The target was N-acetyltransferase GCN5 from Bacillota.

Target sequence: MIGGYERSKGEIRKLKIEDFKKCASIWDMEKQNKLAEKFYRELQTGNRETFVYVEGDTYIAEGSIVFNMQDPDYTIDNQRVYCSRLIVKDTYRHRGIGSAMIDFLVDYSQRLGYKEMSIGVDLDNVIARNLYKKKGFTHVLFQGKDEQGVYAKLLKKLSD

Starting minibinder: MARLTKDQLIDRLQELRRQIRAAMRAAGVDHRDFFPWEGYRSEGLNGINLAYEDLYDEVEAQAAANGSPAIRRLLRLLRRRRRLRERLAAA

Folding the sequences together gives this model.
Amino acid sequence: MIGGYERSKGEIRKLKIEDFKKCASIWDMEKQNKLAEKFYRELQTGNRETFVYVEGDTYIAEGSIVFNMQDPDYTIDNQRVYCSRLIVKDTYRHRGIGSAMIDFLVDYSQRLGYKEMSIGVDLDNVIARNLYKKKGFTHVLFQGKDEQGVYAKLLKKLSD
Amino acid sequence: MARLTKDQLIDRLQELRRQIRAAMRAAGVDHRDFFPWEGYRSEGLNGINLAYEDLYDEVEAQAAANGSPAIRRLLRLLRRRRRLRERLAAA
């Protein structure tokens, strides 16, 4: 009976701040200690909420929303939230986890009452651009260049 | 030292980014350890510049412990990036 056992599957859940160091299975937090300190402080202040995809005890992917990026293209109080830190562990890529993380963050932000979500993307990242387009991030708030390259700030309208 | 515009400094920093990526490969420093989100731009310039500072600290420590030519070249490129960033901020 093929359906006679429950399929073990991952789940997406909110990262509790006491579990922050478990994200070390996803990215090298020791080598990236300044970034880790920044994110930890943002979790402490409530400016960042991080969600993780977990299978068993293994943290496999993360994604965050940021409420104030100090950039009105990315965030507007109570109206626009920023999608940040979408990372999937290399050995788990190509299983639709990144897509599931975006869907979760969109749904979560809608339930919080937000009307818009923003994301940034390098123009040479064809894979990410195609994914974001499929997810409805189709309005260009800004396009320009900086020291990292040519990029766009994209917007998705939520629940309209 | 030529009088560079902001756009010319940005172009030089973009070229330097490519050189640093190649130098990391040559030195055996895994790019993904410092830029796992590269190409998604999900953190903005503040986060990216913090990642470069973390990279700088790692490479500086390796140069002090084992100054291979590849590590020393990578460190020189990172120092140049820091100087060009300072010029861009002042421009």

All structures and outcomes described here were model predictions, not experimental results.

Round 1 placed D33K+F34Q+R41Y+D57E in the starting design, the first reference, and the set seemed strongly unfavorable to predicted binding. Binder R41 had formed salt bridges with target D122 and D146, whereas the uncharged tyrosine only rested against V121 and D122. Binder K33 lost the aspartate's salt bridge to target K31, and Q34 lost contact with that lysine too, while E57 still paired with target K34. The missing charge pairs were a likely cause.

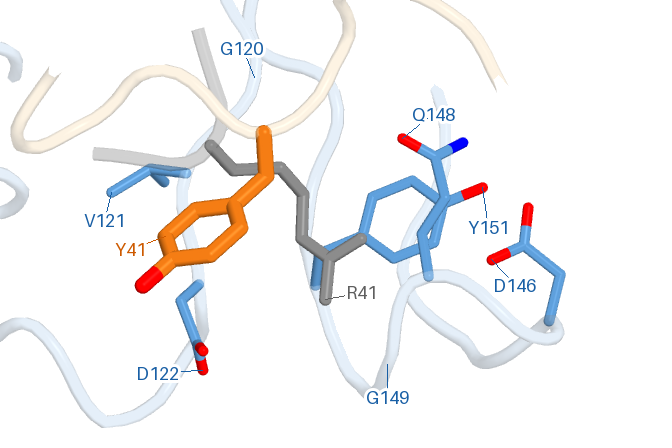
Binder R41Y, with the old side chain in gray, the new one in orange, and target residues including D122, D146 and Y151 in blue. In every panel, a dashed line is a polar contact in that particular model; the description keeps to bonds found in a majority of the models.

Following Y40Q+A51Q in round 2, the modelled complex was more stable, and this design became the reference. In the binder's loop, Y40 had leaned on target A128, while Q40 hydrogen-bonded to the backbone of target L86. On binder helix 2, Q51 packed against target L35, which alanine had hardly reached. Either new contact could have explained the gain.

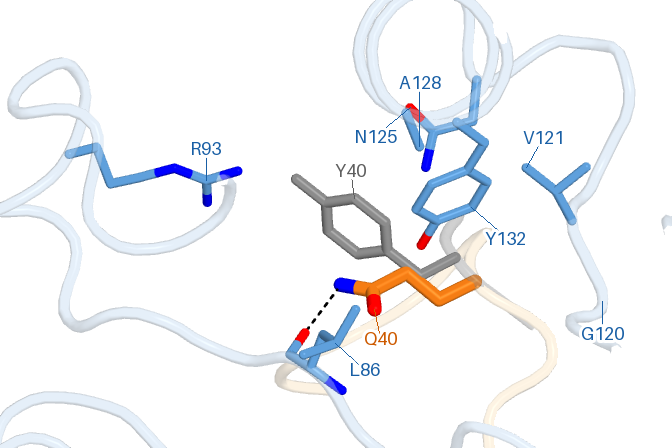
Binder Y40Q near target L86, N125 and A128.

In round 3, the F34Y+N49R change hurt predicted binding. Either ring at binder position 34 lay against target K31, and neither residue at position 49 made a lasting contact. Binder S42 lost its contacts with target S84 and R85, but the mutated sites themselves offered no clear explanation.

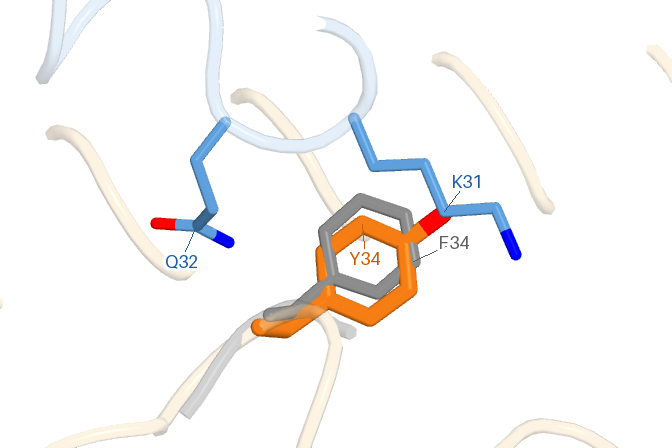
Binder F34Y beside target K31 and Q32.

Round 4 tried Q14L+E43V+Q51L+L88N, which was predicted to disfavor complex formation relative to the reference. Binder loop residue E43 had made salt bridges with target K38 and R48 and a hydrogen bond to S84; valine kept only the packing against target F39. On binder helix 1, L14 lost the hydrogen bond to the backbone of target D146. The new leucines added packing, apparently too little to replace these polar contacts.

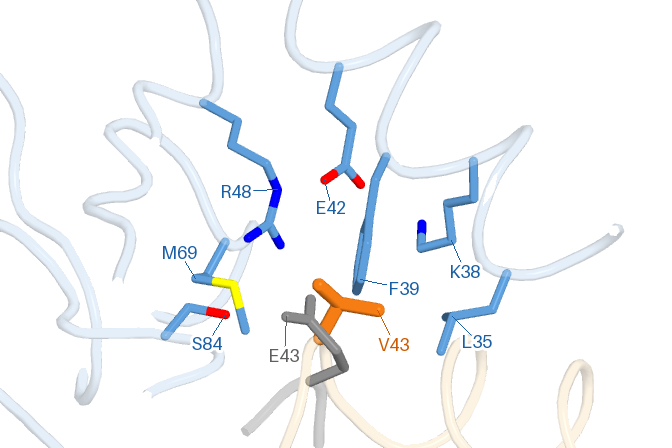
Binder E43V among target K38, F39, R48 and S84.

Placed in the reference in round 5, D33S+Q40Y+L50F+R85K seemed unfavorable to computed binding. Restoring tyrosine at binder position 40 removed the hydrogen bond to target L86, and S33 gave up the salt bridge to target K31. Binder F50 still packed against target L35 and K38, and K85 still paired with target E147, making the loop mutations the more obvious suspects.

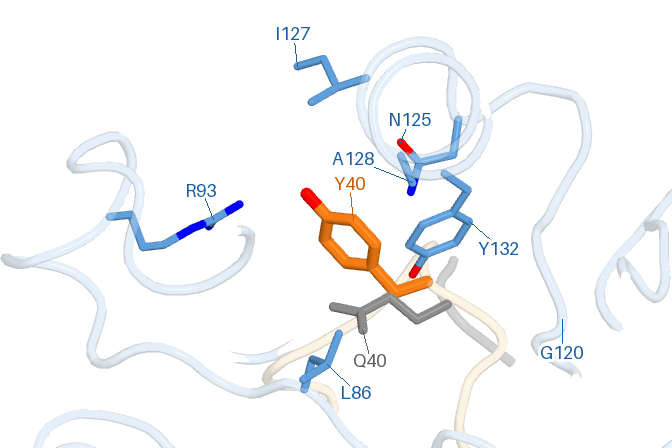
Binder Q40Y near target L86, G120 and Y132.

After D33L+E58Y in round 6, the predicted complex was less stable. Both new side chains touched target K31, but neither could offer the negative charge of binder D33. Binder S42 also traded backbone hydrogen bonds with target Y82 and S84 for bonds to Q148, so the cost may have extended along the loop.

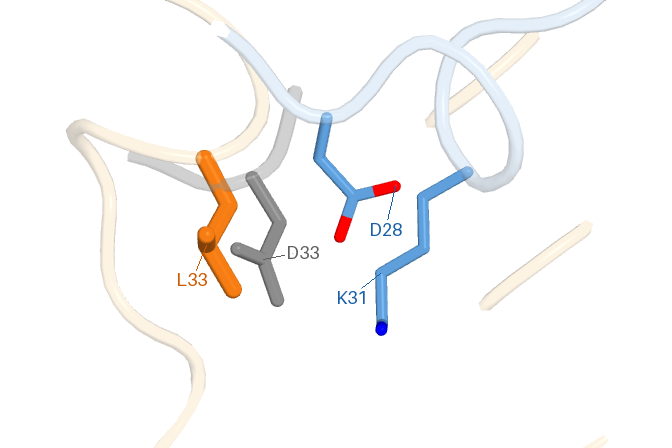
Binder D33L beside target D28 and K31.

In round 7, the F34Y+W37P+I48L+R85A change helped predicted binding, and all four mutations were carried into the new reference. Binder L48 reached target E147 as well as Q148, and Y34 stayed against target K31. Proline gave up the broad packing of binder W37 against target W27, L35, F39, R85 and I87, while A85 dropped a salt bridge to target E147. Elsewhere, binder D7, S42 and E43 gained contacts with target K145, Q148 and Y82, respectively. Proline may have stiffened the loop usefully, but the contacts did not readily explain the gain.

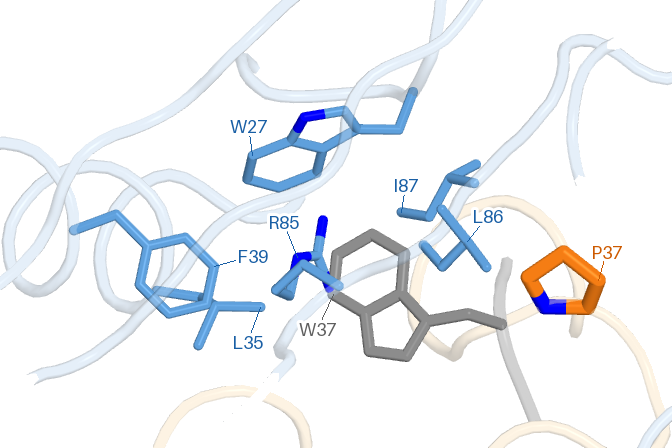
Binder W37P with target W27, L35, F39 and I87.

Relative to this reference, Q14W+L45P in round 8 seemed to disfavor complex formation in the model. Tryptophan lay against target Q148 and G149 but lost the hydrogen bond from binder Q14 to the target D146 backbone. Binder P45 only grazed target E147 and might also have disturbed helix 2, since proline lacks a backbone NH.

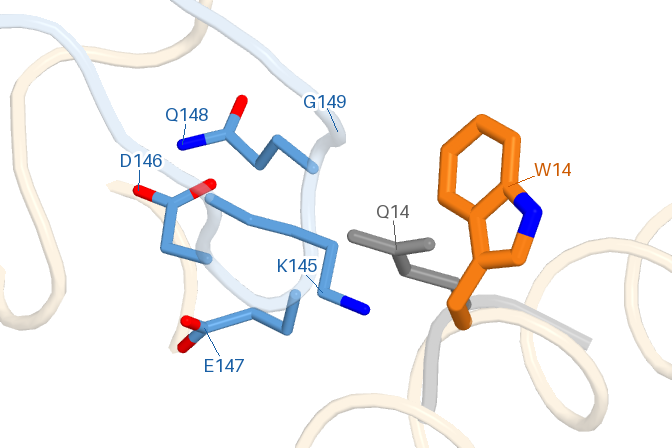
Binder Q14W alongside target residues K145 to G149.

Round 9 introduced D7E+Q14I+R17N+E43D, which appeared unfavorable to predicted binding. Binder position 14 again lost its bond to target D146, although N17 gained one to the target E147 backbone. Binder E7 scarcely reached target K145, against which D7 had packed. Binder D43 kept its bonds to target R48 and S84 but lost contact with Y82. Several small losses may have added up.

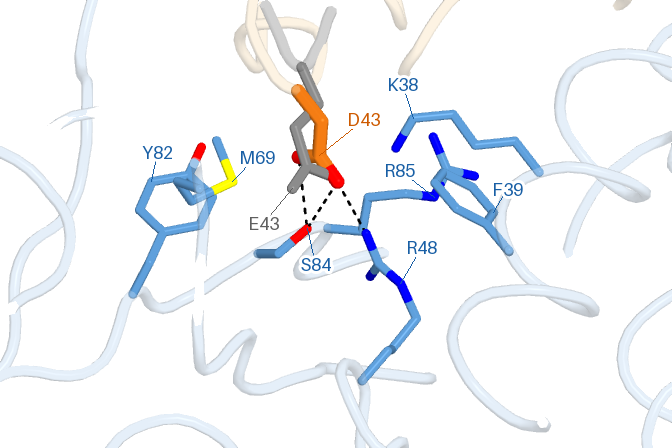
Binder E43D among target R48, Y82 and S84.

Following R17M+Q51F in round 10, the computed complex was far less stable. Binder F51 still covered target L35 but could not hydrogen-bond to target Q32 as glutamine had, and binder position 17 shifted its packing from target Q148 to E147. Binder D54 also lost a hydrogen bond to target N33, suggesting that the ring unsettled this polar patch.

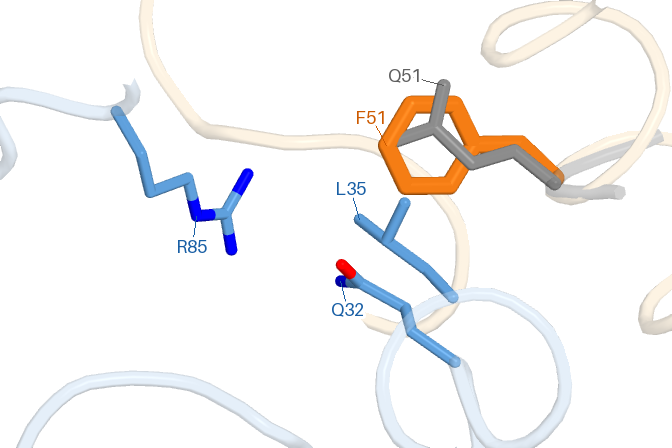
Binder Q51F beside target Q32 and L35.

The R21K+D54N change in round 11 was predicted to hurt binding. Binder position 21 had no stable target contact either way, which pointed to D54N. The aspartate had sat at the start of a target helix, bonding to the backbone of N33 and K34 and forming a salt bridge with K34. Asparagine kept some hydrogen bonds but lacked the charge that suits both a lysine and a helix's amino end.

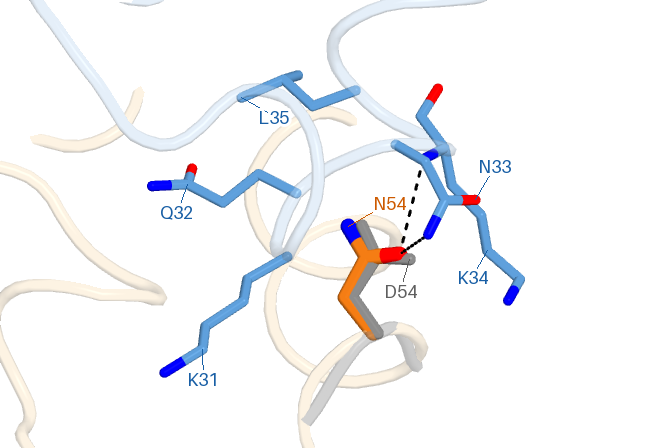
Binder D54N against target Q32, N33 and K34.

Compared with the reference, R41P+L50F in round 12 was predicted to disfavor complex formation strongly. The binder could not be placed reliably, so its new contacts were unknown. Proline removed the charge with which binder R41 had engaged target D122 and D146, a plausible cause, though the bulkier F50 could have contributed.

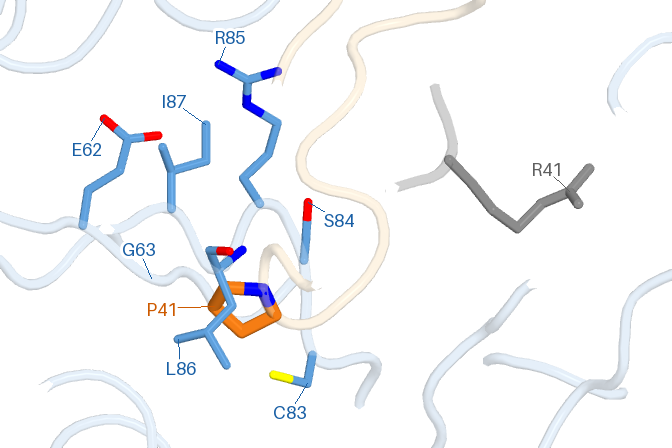
Binder R41P, with the variant overlaid on the earlier design's pose, near target S84, R85 and L86.

In round 13, D11G+Y34F+L50K+Q51K seemed highly unfavorable to modelled binding, and no trustworthy pose emerged. Binder L50 and Q51 had both packed against target L35, and lysines there would presumably be repelled by target K34 and K38. Glycine also removed the carboxylate through which binder D11 had paired with target K145.

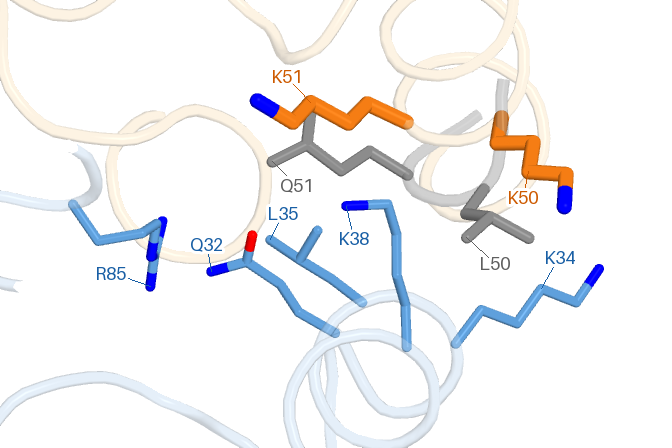
Binder L50K+Q51K near target K34, L35 and K38.

After D33V+R41Q in round 14, the predicted complex was less stable. The binder shifted, and Q41 touched target I119 in place of the arginine's site between target D122 and D146. Binder V33 kept a backbone hydrogen bond to target Q32 but no salt bridge to K31. The lost charge pairs had probably helped hold the pose.

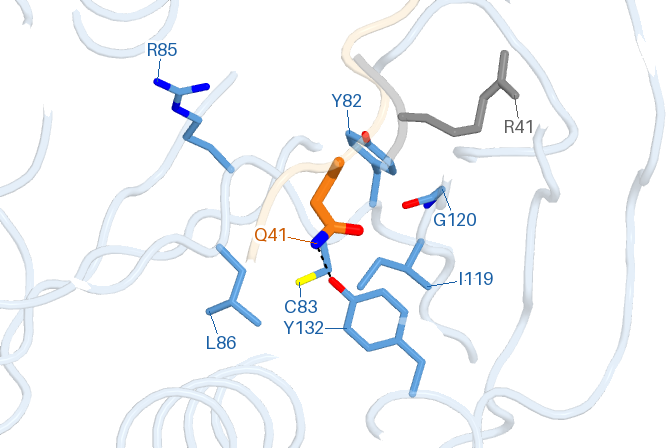
Binder R41Q, with the old binder overlaid on the new pose, near target I119 and G120.

In round 15, the R32K+D33Y+L48F+L50H change greatly hurt predicted binding. Binder H50 lost the leucine's hydrophobic contact with target L35, and Y33 lost the salt bridge to target K31, while F48 kept the same partners. A new salt bridge from binder K32 to target D90 apparently did not compensate.

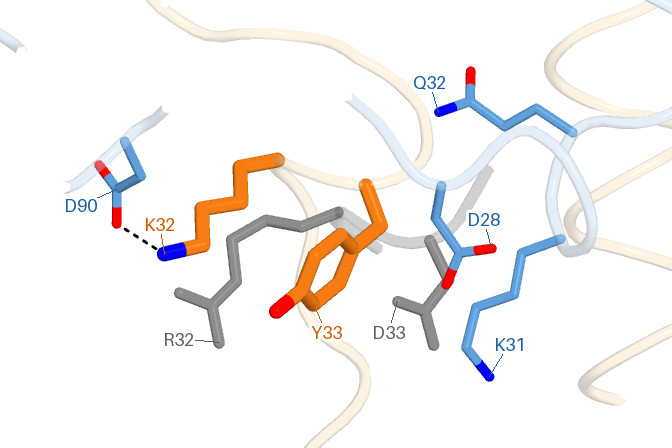
Binder D33Y+R32K with target D28, K31 and D90.

Round 16 tested L13H+L45N+Y52E+D54Q, which the model suggested would sharply disfavor complex formation relative to the reference. The pose was too uncertain to read contacts from. Glutamine removed the charge that binder D54 had presented to target K34, and binder E52 put an acid near target E147; either might have contributed.

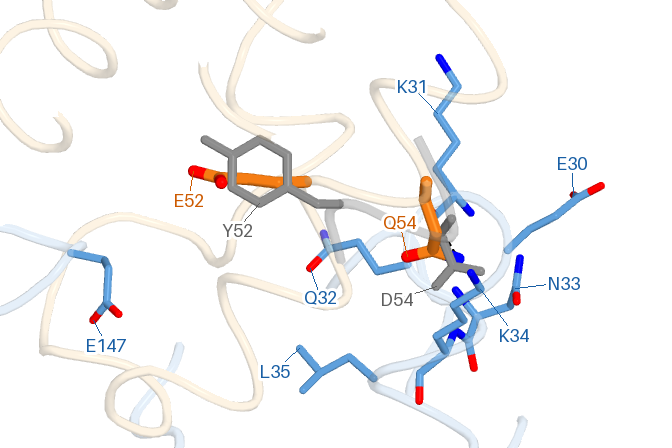
Binder D54Q+Y52E with target N33, K34 and E147.

The best design was that of round 7, which carried F34Y+W37P+Y40Q+I48L+A51Q+R85A. It was predicted to bind far better than the starting design, with a confidently modelled interface.

Final sequence: MARLTKDQLIDRLQELRRQIRAAMRAAGVDHRDYFPPEGQRSEGLNGLNLQYEDLYDEVEAQAAANGSPAIRRLLRLLRRRRRLAERLAAA

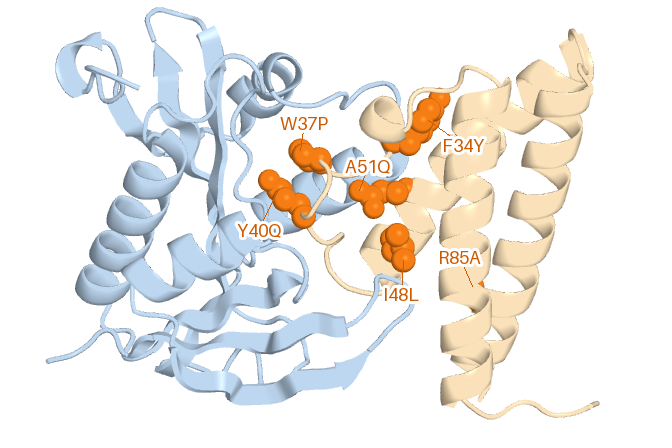
The whole final complex, with the target in pale blue, the binder in pale orange, and side chains that differed from the start as orange spheres.

Overall, the predictions favored a binder that matched the target's local charges: R41 for target D122 and D146, E43 for target R48, D33 for target K31, and D54 for target K34 and its neighboring backbone. They also favored hydrogen-bonding glutamines at binder positions 14, 40 and 51, facing target D146, L86 and Q32, and leucine at binder position 50 against target L35. Binder Y34, P37, L48 and A85 were supported only as a set.

Designs fared worse in the predictions when they neutralized those four charges, replaced the glutamines with hydrophobic residues, or put aromatic or basic side chains at binder position 50. Because mutations always came in groups, each single-position preference remained an inference.